Reshaping a nanobody against a mycobacterial PknH-like protein

Our target is a PknH-like extracellular domain-containing protein from Mycobacterium: MSADTVAPNGLASVGSWPDNACGGFSSWHVINNLKDASVRATVAVQRKSGSQEFNDRYVYDLKRGESNFVSCRRIKAPDGPGFYDISASLVGAQMT

Our starting nanobody, numbered sequentially rather than by an antibody scheme, is: EVQLVESGGGLVQPGGSLRLSCAASGFTIDSSTLIGWVRRAPGKGEELVARLNLITDETSYADSVKGRFTISADISKNTAYLQMNSLRVEDTAVYYCARMGRVDDGGGDADPYWGQGTLVTVSS

In silico complex, binder last:
């Protein structure tokens, strides 16, 4: 029995998977950890390319066990060579 | 130590079937696990072919395999499966089992964990 099934430590989590929409890169997802309640989760997303940095927050309303796409973990830079690396973190979550 | 070990690959003719297994150790496949199958064809990137969300029991599939592949898990055997039917030459690839990483405000690891892969070759 895993630690996740014994003591739900948080209402939501952020995780990543390979994703066909991300051109061979993984995507960030936000997951409602509860089987039987809805959660509103706030995810901070940071995009970095060298010294440039962009920060955004997104709110997700998640039904029981639902996972939603947040962003690719890496995207091609629109105006030059290279990629933006994207990090995601859970900022807050509450039952709804 | 966390391990995912794939098995069941091999050579099969077009139209044939194979069942891949993914045995987990060092963690439990349970009602909180998100697990899937990814393939890498020669000279190509990774393609997520099947995903099972054990929180909800929902499955999803790549369009290229819908109706032909079925993901499942047997919690009592700590094993996930991919049933592959009506195989085509373009299904030739190394197939990897993956567990979604998860992190919350209490910690964790957001990166997926991968097995070593099992080769499926579809050829007449």
């Amino acid at each position: 029995m895993s630690a996740d099934t014994v003591a739900p430590n948080g209402l939501a989590s952020v995780g990543s998977w390979p994703d066909n929409a991300c051109g061979g890169f993984s995507s960030w997802h936000v997951i409602n950890n509860l089987k039987d309640a809805s959660v509103r989760a706030t995810v901070a997303v940071q995009r970095k390319s060298g010294s440039q940095e962009f920060n955004d927050r997104y709110v997700y309303d998640l039904k029981r066990g639902e996972s939603n796409f947040v962003s690719c973990r890496r995207i091609k830079a629109p105006d030059g060579p290279g990629f933006y690396d994207i990090s995601a973190s859970l900022v807050g979550a509450q039952m709804t | 130590e966390v391990q995912l070990v794939e098995s069941g690959g091999g050579l099969v003719q077009p139209g044939g079937s194979l069942r891949l297994s993914c045995a987990a150790s060092g963690f439990t496949i349970d009602s909180s696990t998100l697990i899937g199958w990814v393939r890498r064809a020669p000279g190509k990137g990774e393609e997520l072919v099947a995903r099972l969300n054990l929180i909800t029991d929902e499955t999803s599939y790549a369009d290229s395999v819908k109706g032909r592949f079925t993901i499942s898990a047997d919690i009592s055997k700590n094993t996930a499966y991919l049933q592959m039917n009506s195989l085509r030459v373009e299904d030739t690839a190394v197939y990897y089992c993956a567990r979604m990483g998860r992190v919350d405000d209490g910690g964790g690891d957001a990166d997926p964990y991968w097995g070593q892969g099992t080769l499926v070759t579809v050829s007449s």

All structures here are predicted, and every effect comes from computed interface scores, not from experiment.

We begin with I55E in the nanobody's CDR2 and M100V in its CDR3, a pair that is predicted to impair binding. Ile55 originally rests against the target's Lys35 and Gly65, while Met100 reaches across target residues Gly15, Ser16, Trp17, His29 and Ile31. With a charge at one site and a shorter, branched side chain at the other, the nanobody cannot be placed reliably. We cannot separate the two swaps, and the starting sequence remains our working design.

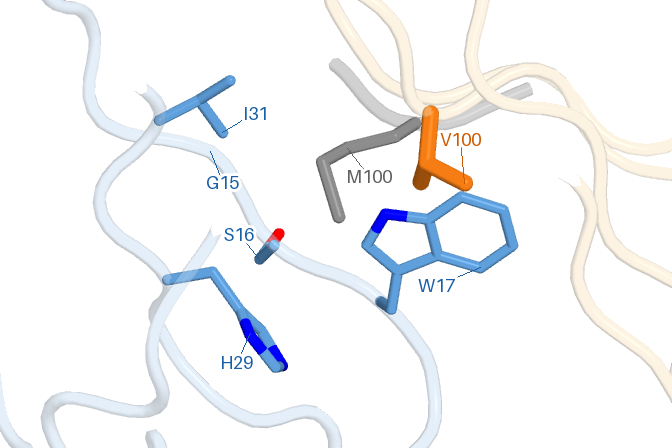
M100V is overlaid on the earlier pose near target Trp17, His29 and Ile31, with the old side chain gray, the new one orange and the target blue. These views use one predicted model apiece and draw its polar contacts as dashes; the discussion ignores those that don't recur across predictions.

The next design combines I55Y, M100F and D111Q, and it underperforms in silico. Two aliphatic side chains become aromatic, and neutral glutamine cannot keep the salt bridge from Asp111 to the target's Arg73. Either bulk or lost charge could be responsible, but the modelled complex is too uncertain to tell us.

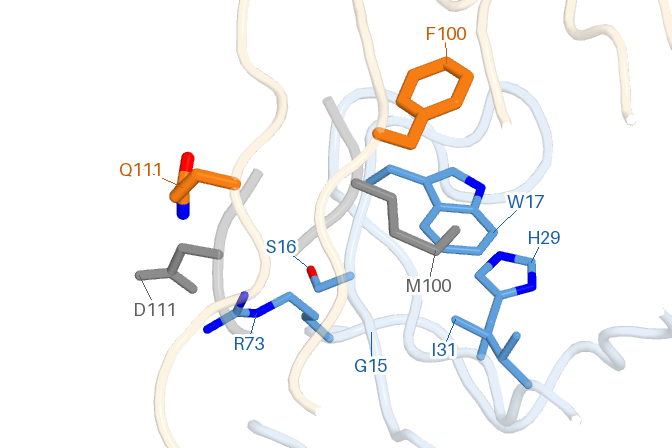
M100F and D111Q are shown with target Trp17, His29, Ile31 and Arg73.

What about D111E alone? It is comparable by the score. Glutamate keeps the salt bridge to the target's Arg73, and the nanobody's Pro112 gains a contact with target Ser26. The charge pair seems to tolerate an extra methylene without profiting from it, so we keep aspartate.

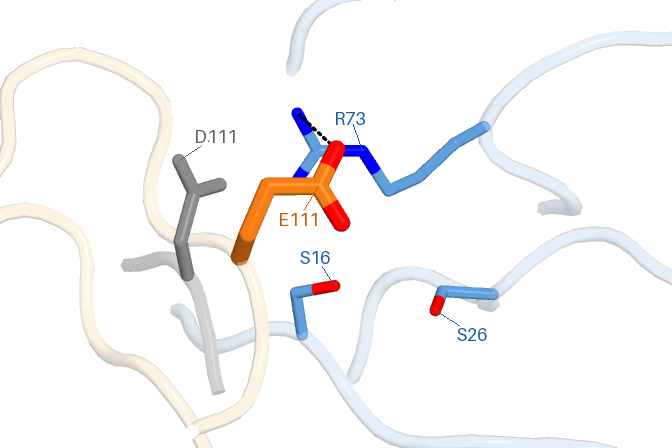
D111E is shown with target Ser16, Ser26 and Arg73.

Now we make one swap in each CDR: L34M, R51L and G101Y. Together they are expected to reduce affinity. Leu34 and Arg51 both lie against the target's Trp17, and Gly101 skims the target strand from Val14 to Ser16. No dependable arrangement emerges afterward. Disturbing two neighbors of Trp17 may be costly, or tyrosine may fit poorly beside the strand.

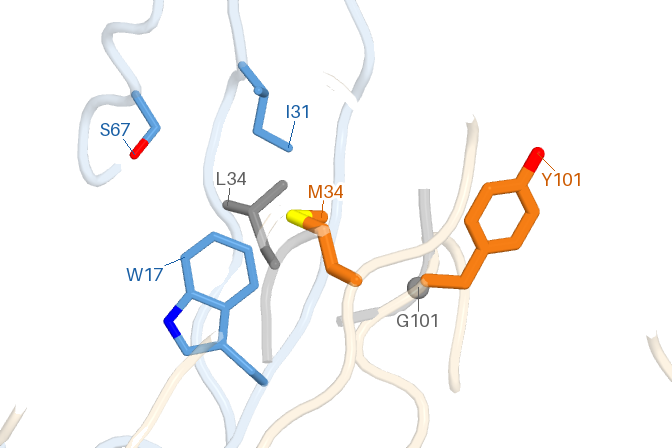
G101Y and L34M appear with target Trp17, Ile31 and Ser67.

Next comes M100P by itself, which is far superior by the score. Proline keeps methionine's contacts with the target's Trp17 and Ile31 but gives up Gly15, Ser16 and His29. Meanwhile Thr33 in CDR1 gains contacts with target Ile31 and Gly65, plus a hydrogen bond to target Asn33. Proline restricts the backbone, so it may hold CDR3 in a useful shape while letting CDR1 approach. This becomes the working design.

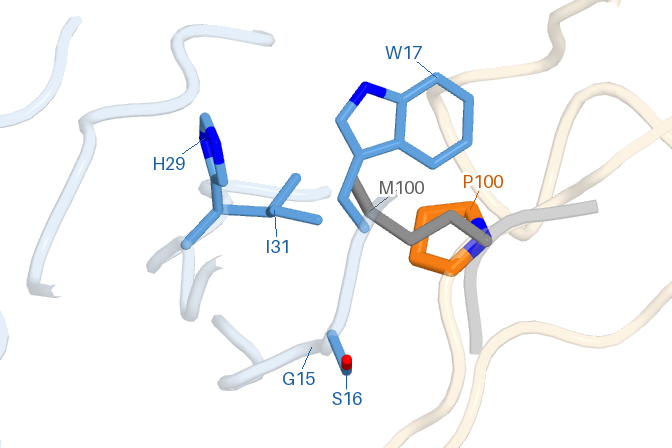
M100P is shown among target Gly15, Ser16, Trp17, His29 and Ile31.

On that background, I35L with R102L is predicted to impair binding severely. Position 35 in CDR1 only grazes the target's Trp17 with either side chain. In CDR3, Arg102 sits against target Ser13, whereas leucine makes only glancing contact in that area. The nanobody's Ala110 gains a backbone hydrogen bond to target Arg73, but its Thr33 loses all the new contacts, which may account for part of the drop.

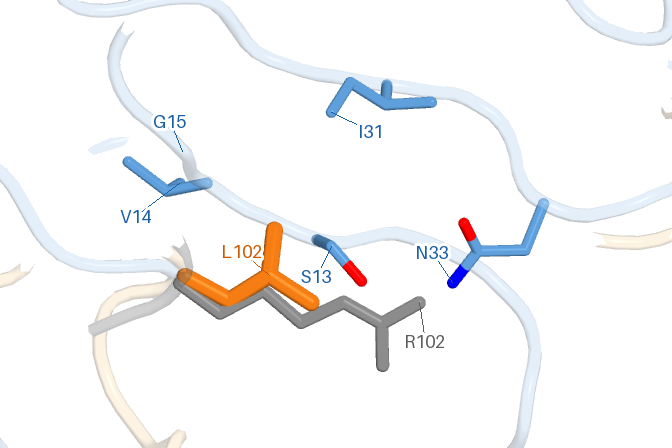
R102L is drawn beside target Ser13, Val14, Gly15 and Ile31.

The design carrying R51G and V103A underperforms badly in silico. Glycine removes the CDR2 side chain that leans on the target's Trp17. In CDR3, Val103 pairs backbone to backbone with target Val14 and touches target Trp28. Alanine could in principle keep that hydrogen bond, but it offers less surface and favors strand geometry less. With no trustworthy placement of the nanobody, these explanations remain guesses.

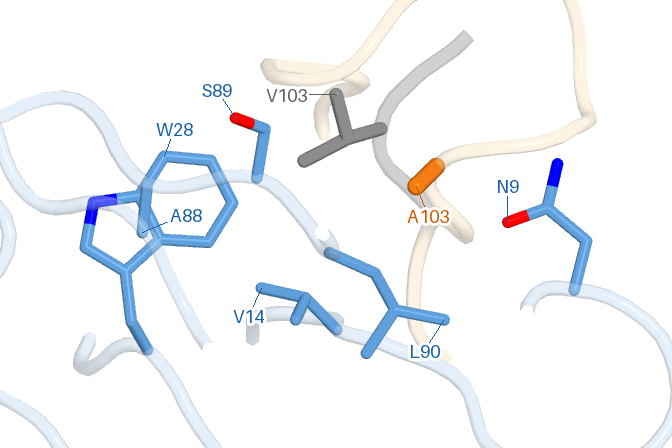
V103A appears with target Val14, Trp28, Ala88 and Ser89.

We then pair T33L with P112M, and the result is far inferior by the score. Leucine lacks the hydroxyl that suits Thr33 to hydrogen bonding with the target's Asn33. Methionine replaces a compact CDR3 ring nestled against target Ser16, Trp17 and Pro18. The prediction no longer settles on a clear complex, and either loss could be the reason.

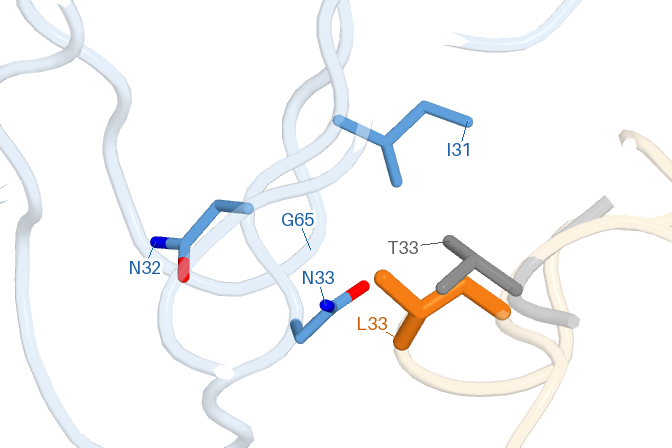
T33L is shown near target Ile31, Asn32, Asn33 and Gly65.

A single swap in CDR2, T56I, is expected to reduce affinity sharply. Locally it looks attractive: threonine touches the target's Gly65, and isoleucine reaches Arg64 as well. The nanobody's Leu34 also gains target Ile31, and its Ala110 backbone bonds to target Arg73. But Thr33 in CDR1 again loses its contacts, suggesting that a gain in one loop can cost more in another.

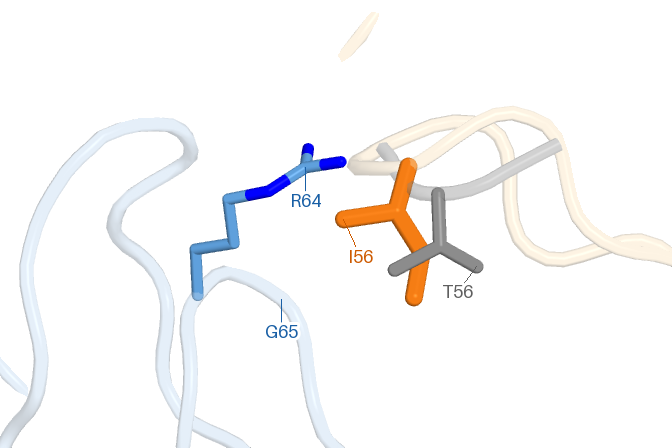
T56I is drawn with target Arg64 and Gly65.

Putting N53Q together with P112Y is predicted to impair binding greatly. Asn53 in CDR2 forms a hydrogen bond to the backbone of the target's Gly65, and glutamine carries the same amide one methylene farther out, which may spoil that geometry. In CDR3, tyrosine may be too bulky for the spot that Pro112 fills against target Ser16, Trp17 and Pro18. The modelled complex is too ill-defined to show which swap matters more.

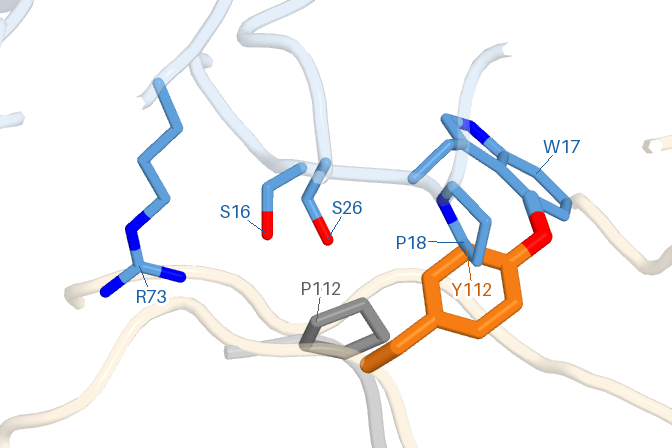
P112Y is shown with target Ser16, Trp17, Pro18, Ser26 and Arg73.

Now take T56I again, this time with R102W. The pair outperforms the working design in silico. Where arginine rests only on the target's Ser13, tryptophan spreads over Ser13, Val14, Gly15 and Ile31. The other gains and losses match those of T56I alone, including the loss at the nanobody's Thr33, so the comparison points to tryptophan. Its broad, flat ring probably suits a strand left exposed by the missing side chain at target Gly15. We carry both swaps forward.

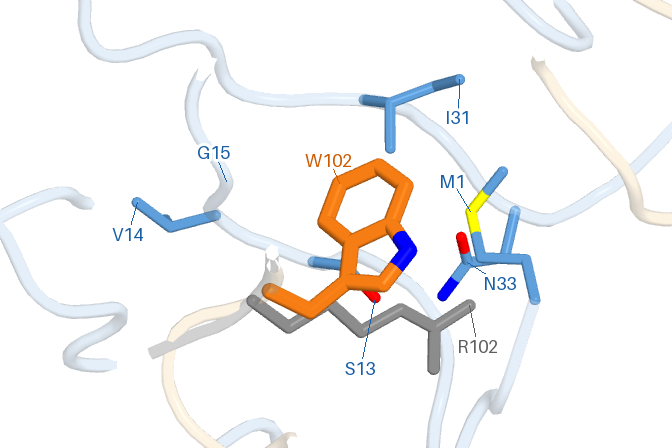
R102W is drawn with target Ser13, Val14, Gly15 and Ile31.

Adding T33E, G101K and V103N is predicted to improve binding further. Asn103 retains the backbone pairing with the target's Val14 and trades valine's contact with target Trp28 for a hydrogen bond to the backbone of target Ala88. Lys101 keeps the backbone bond that glycine now makes to target Ser16. Glu33 only brushes target Ile31 and Asn33, replacing a threonine that is already disengaged. Elsewhere, the nanobody's Arg51 bonds to target Ser67 and its Asp104 meets target Pro8. The new polar contacts may help, but no single swap can claim the credit. All three enter the working design.

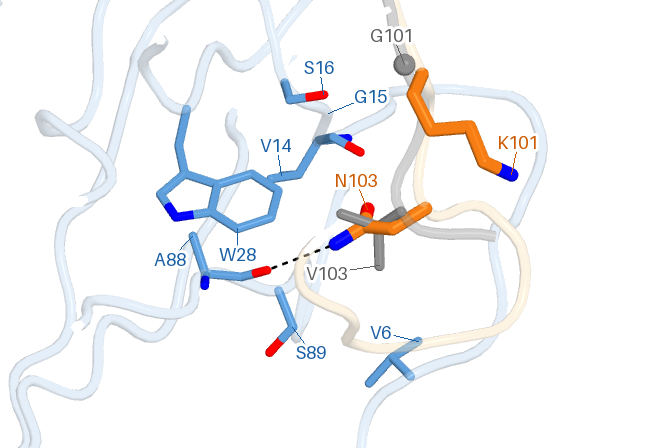
V103N and G101K are shown with target Val14, Ser16, Trp28 and Ala88.

With W102M and A110E, the next design is far inferior by the score. Methionine cannot reproduce the flat face that Trp102 lays on the target strand. Ala110 bonds to target Ser16 through its backbone, and glutamate adds bulk and charge there, right beside the nanobody's Asp111. Either could unsettle CDR3, and the binding mode becomes uncertain.

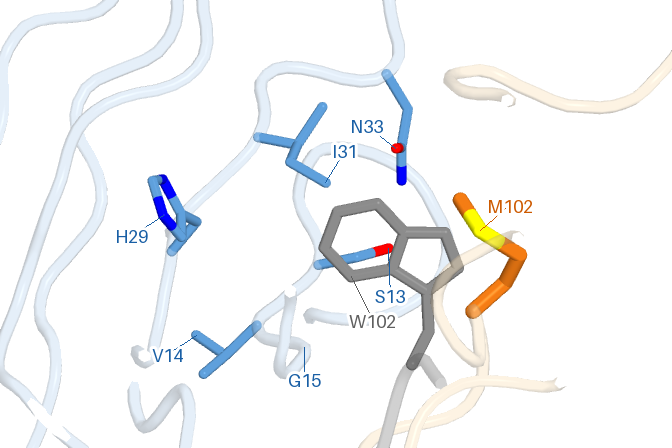
W102M appears beside target Ser13, Val14, Gly15 and Ile31.

Three CDR3 swaps, K101L, W102V and A110H, are together expected to reduce affinity greatly. Lys101 and Ala110 both hold the target's Ser16 through their backbones, and valine is much too small to cover the patch under Trp102. The missing ring is a plausible cause, although we have no credible model of the new contacts.

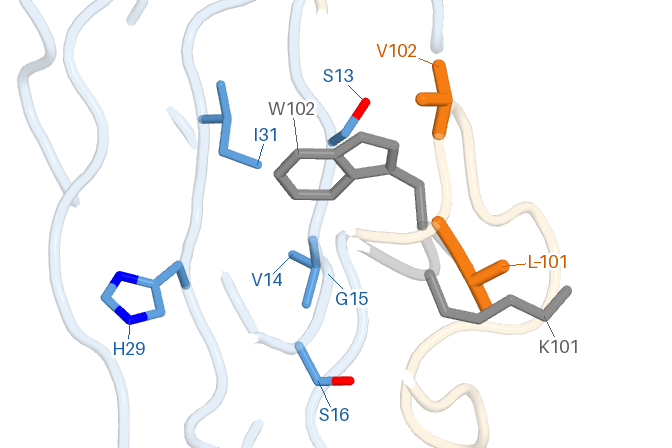
W102V and K101L are drawn with target Ser13 through Ser16, His29 and Ile31.

What if we make only W102F? It underperforms by a wide margin in silico. Phenylalanine keeps the contact with the target's Ser13 but loses Val14, Gly15 and Ile31, and a new contact between the nanobody's Glu33 and target Ile31 does not compensate. Here the position is isolated, and aromatic character alone is not enough. The patch appears to need the reach of tryptophan's double ring.

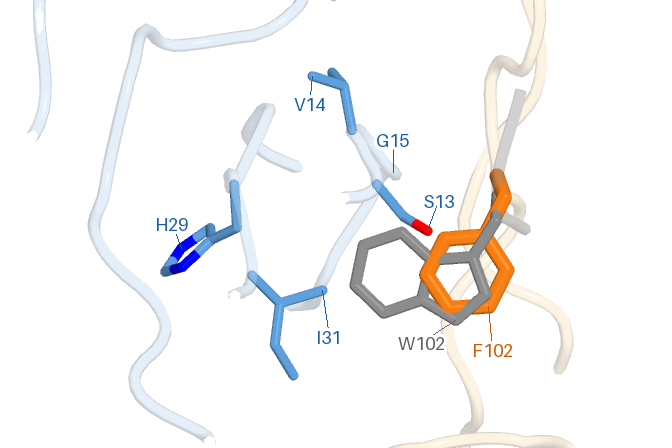
W102F is shown with target Ser13, Val14, Gly15, His29 and Ile31.

Farther along CDR3, G107H leaves predicted binding essentially unchanged. Neither residue makes a lasting contact with the target. The nanobody's Asn103 loses its bond to target Ala88 and its Asp104 leaves target Pro8, which cautions us against treating those contacts as essential. We retain glycine.

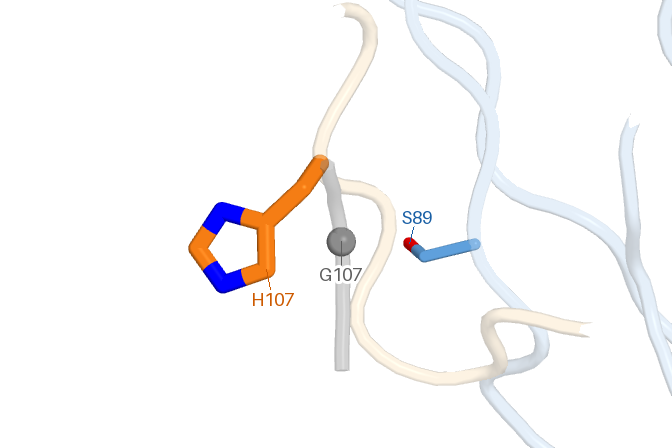
G107H is drawn with target Ser89.

Reversing an earlier swap with I56T gives a design that is level by the score. Threonine keeps the target's Gly65 and lets go of Arg64, while the nanobody's Glu33 gains target Ile31 and its Asp104 loses target Pro8. Isoleucine, so costly when first tried alone, is now about neutral, perhaps because there are no longer any Thr33 contacts in CDR1 to disrupt. The working design keeps Ile56.

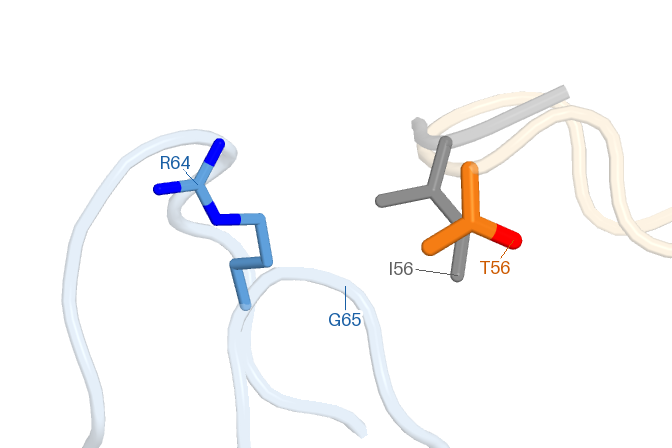
I56T appears next to target Arg64 and Gly65.

The combination of P100I, G107K and P112L is predicted to impair binding heavily. Pro100 sits on the target's Trp17, and Pro112 fits against target Ser16, Trp17, Pro18 and Ser26, while Gly107 has no steady partner. After the swaps, the nanobody finds no well-defined position. Losing both rings probably loosens CDR3 and spoils its fit, although the added lysine could also contribute.

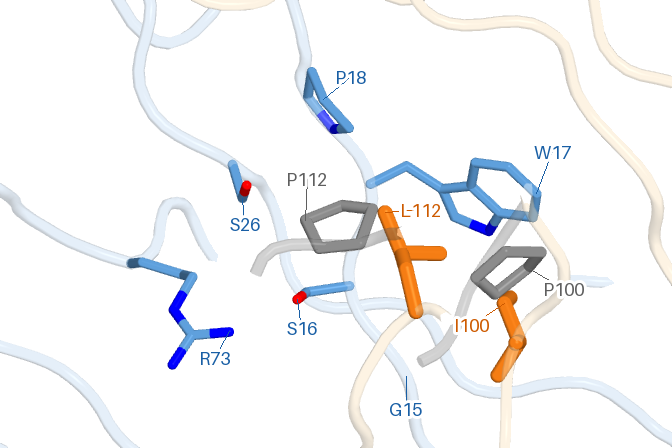
P112L and P100I are shown with target Ser16, Trp17, Pro18 and Ser26.

The best design overall therefore carries T33E, T56I, M100P, G101K, R102W and V103N. It is far superior to the start by the score, and its interface is predicted with confidence.

Here is its sequence: EVQLVESGGGLVQPGGSLRLSCAASGFTIDSSELIGWVRRAPGKGEELVARLNLIIDETSYADSVKGRFTISADISKNTAYLQMNSLRVEDTAVYYCARPKWNDDGGGDADPYWGQGTLVTVSS

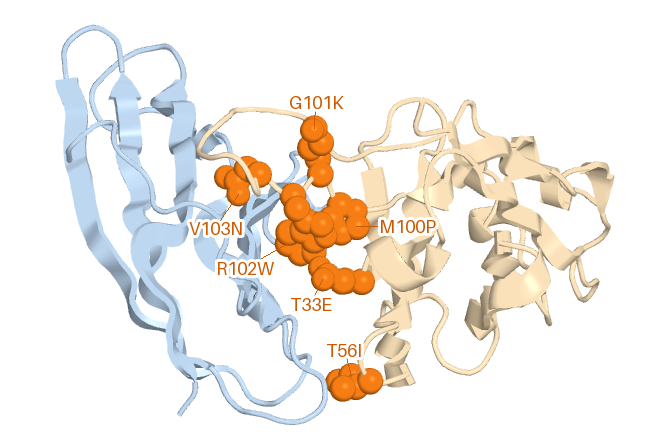
The whole final complex has the target in pale blue and the nanobody in pale orange, with side chains that differ from the start as orange spheres.

So what does this target want from a binder? The predictions favor a CDR3 that runs along the target strand from Ser13 to Trp17. The clearest preferences are proline at nanobody position 100, against target Trp17, and tryptophan at 102, covering target Ser13 to Gly15 and Ile31. Nanobody positions 101 and 103 supply backbone hydrogen bonds, with lysine and asparagine both accommodated, and either acidic residue at 111 pairs with target Arg73. The nanobody's Leu34, Arg51, Pro112 and framework Leu48 complete the cluster around target Trp17, though none is tested alone. Nanobody position 107 tolerates histidine, and the effect of isoleucine at 56 depends on its background.

The predictions argue against shrinking the nanobody's Trp102, even to phenylalanine, and against combinations that replace its Pro100 or Pro112 or strip away its Arg51. Above all, they favor a compact proline and a broad tryptophan on the target strand, with every added contact weighed against what the neighboring loops give up.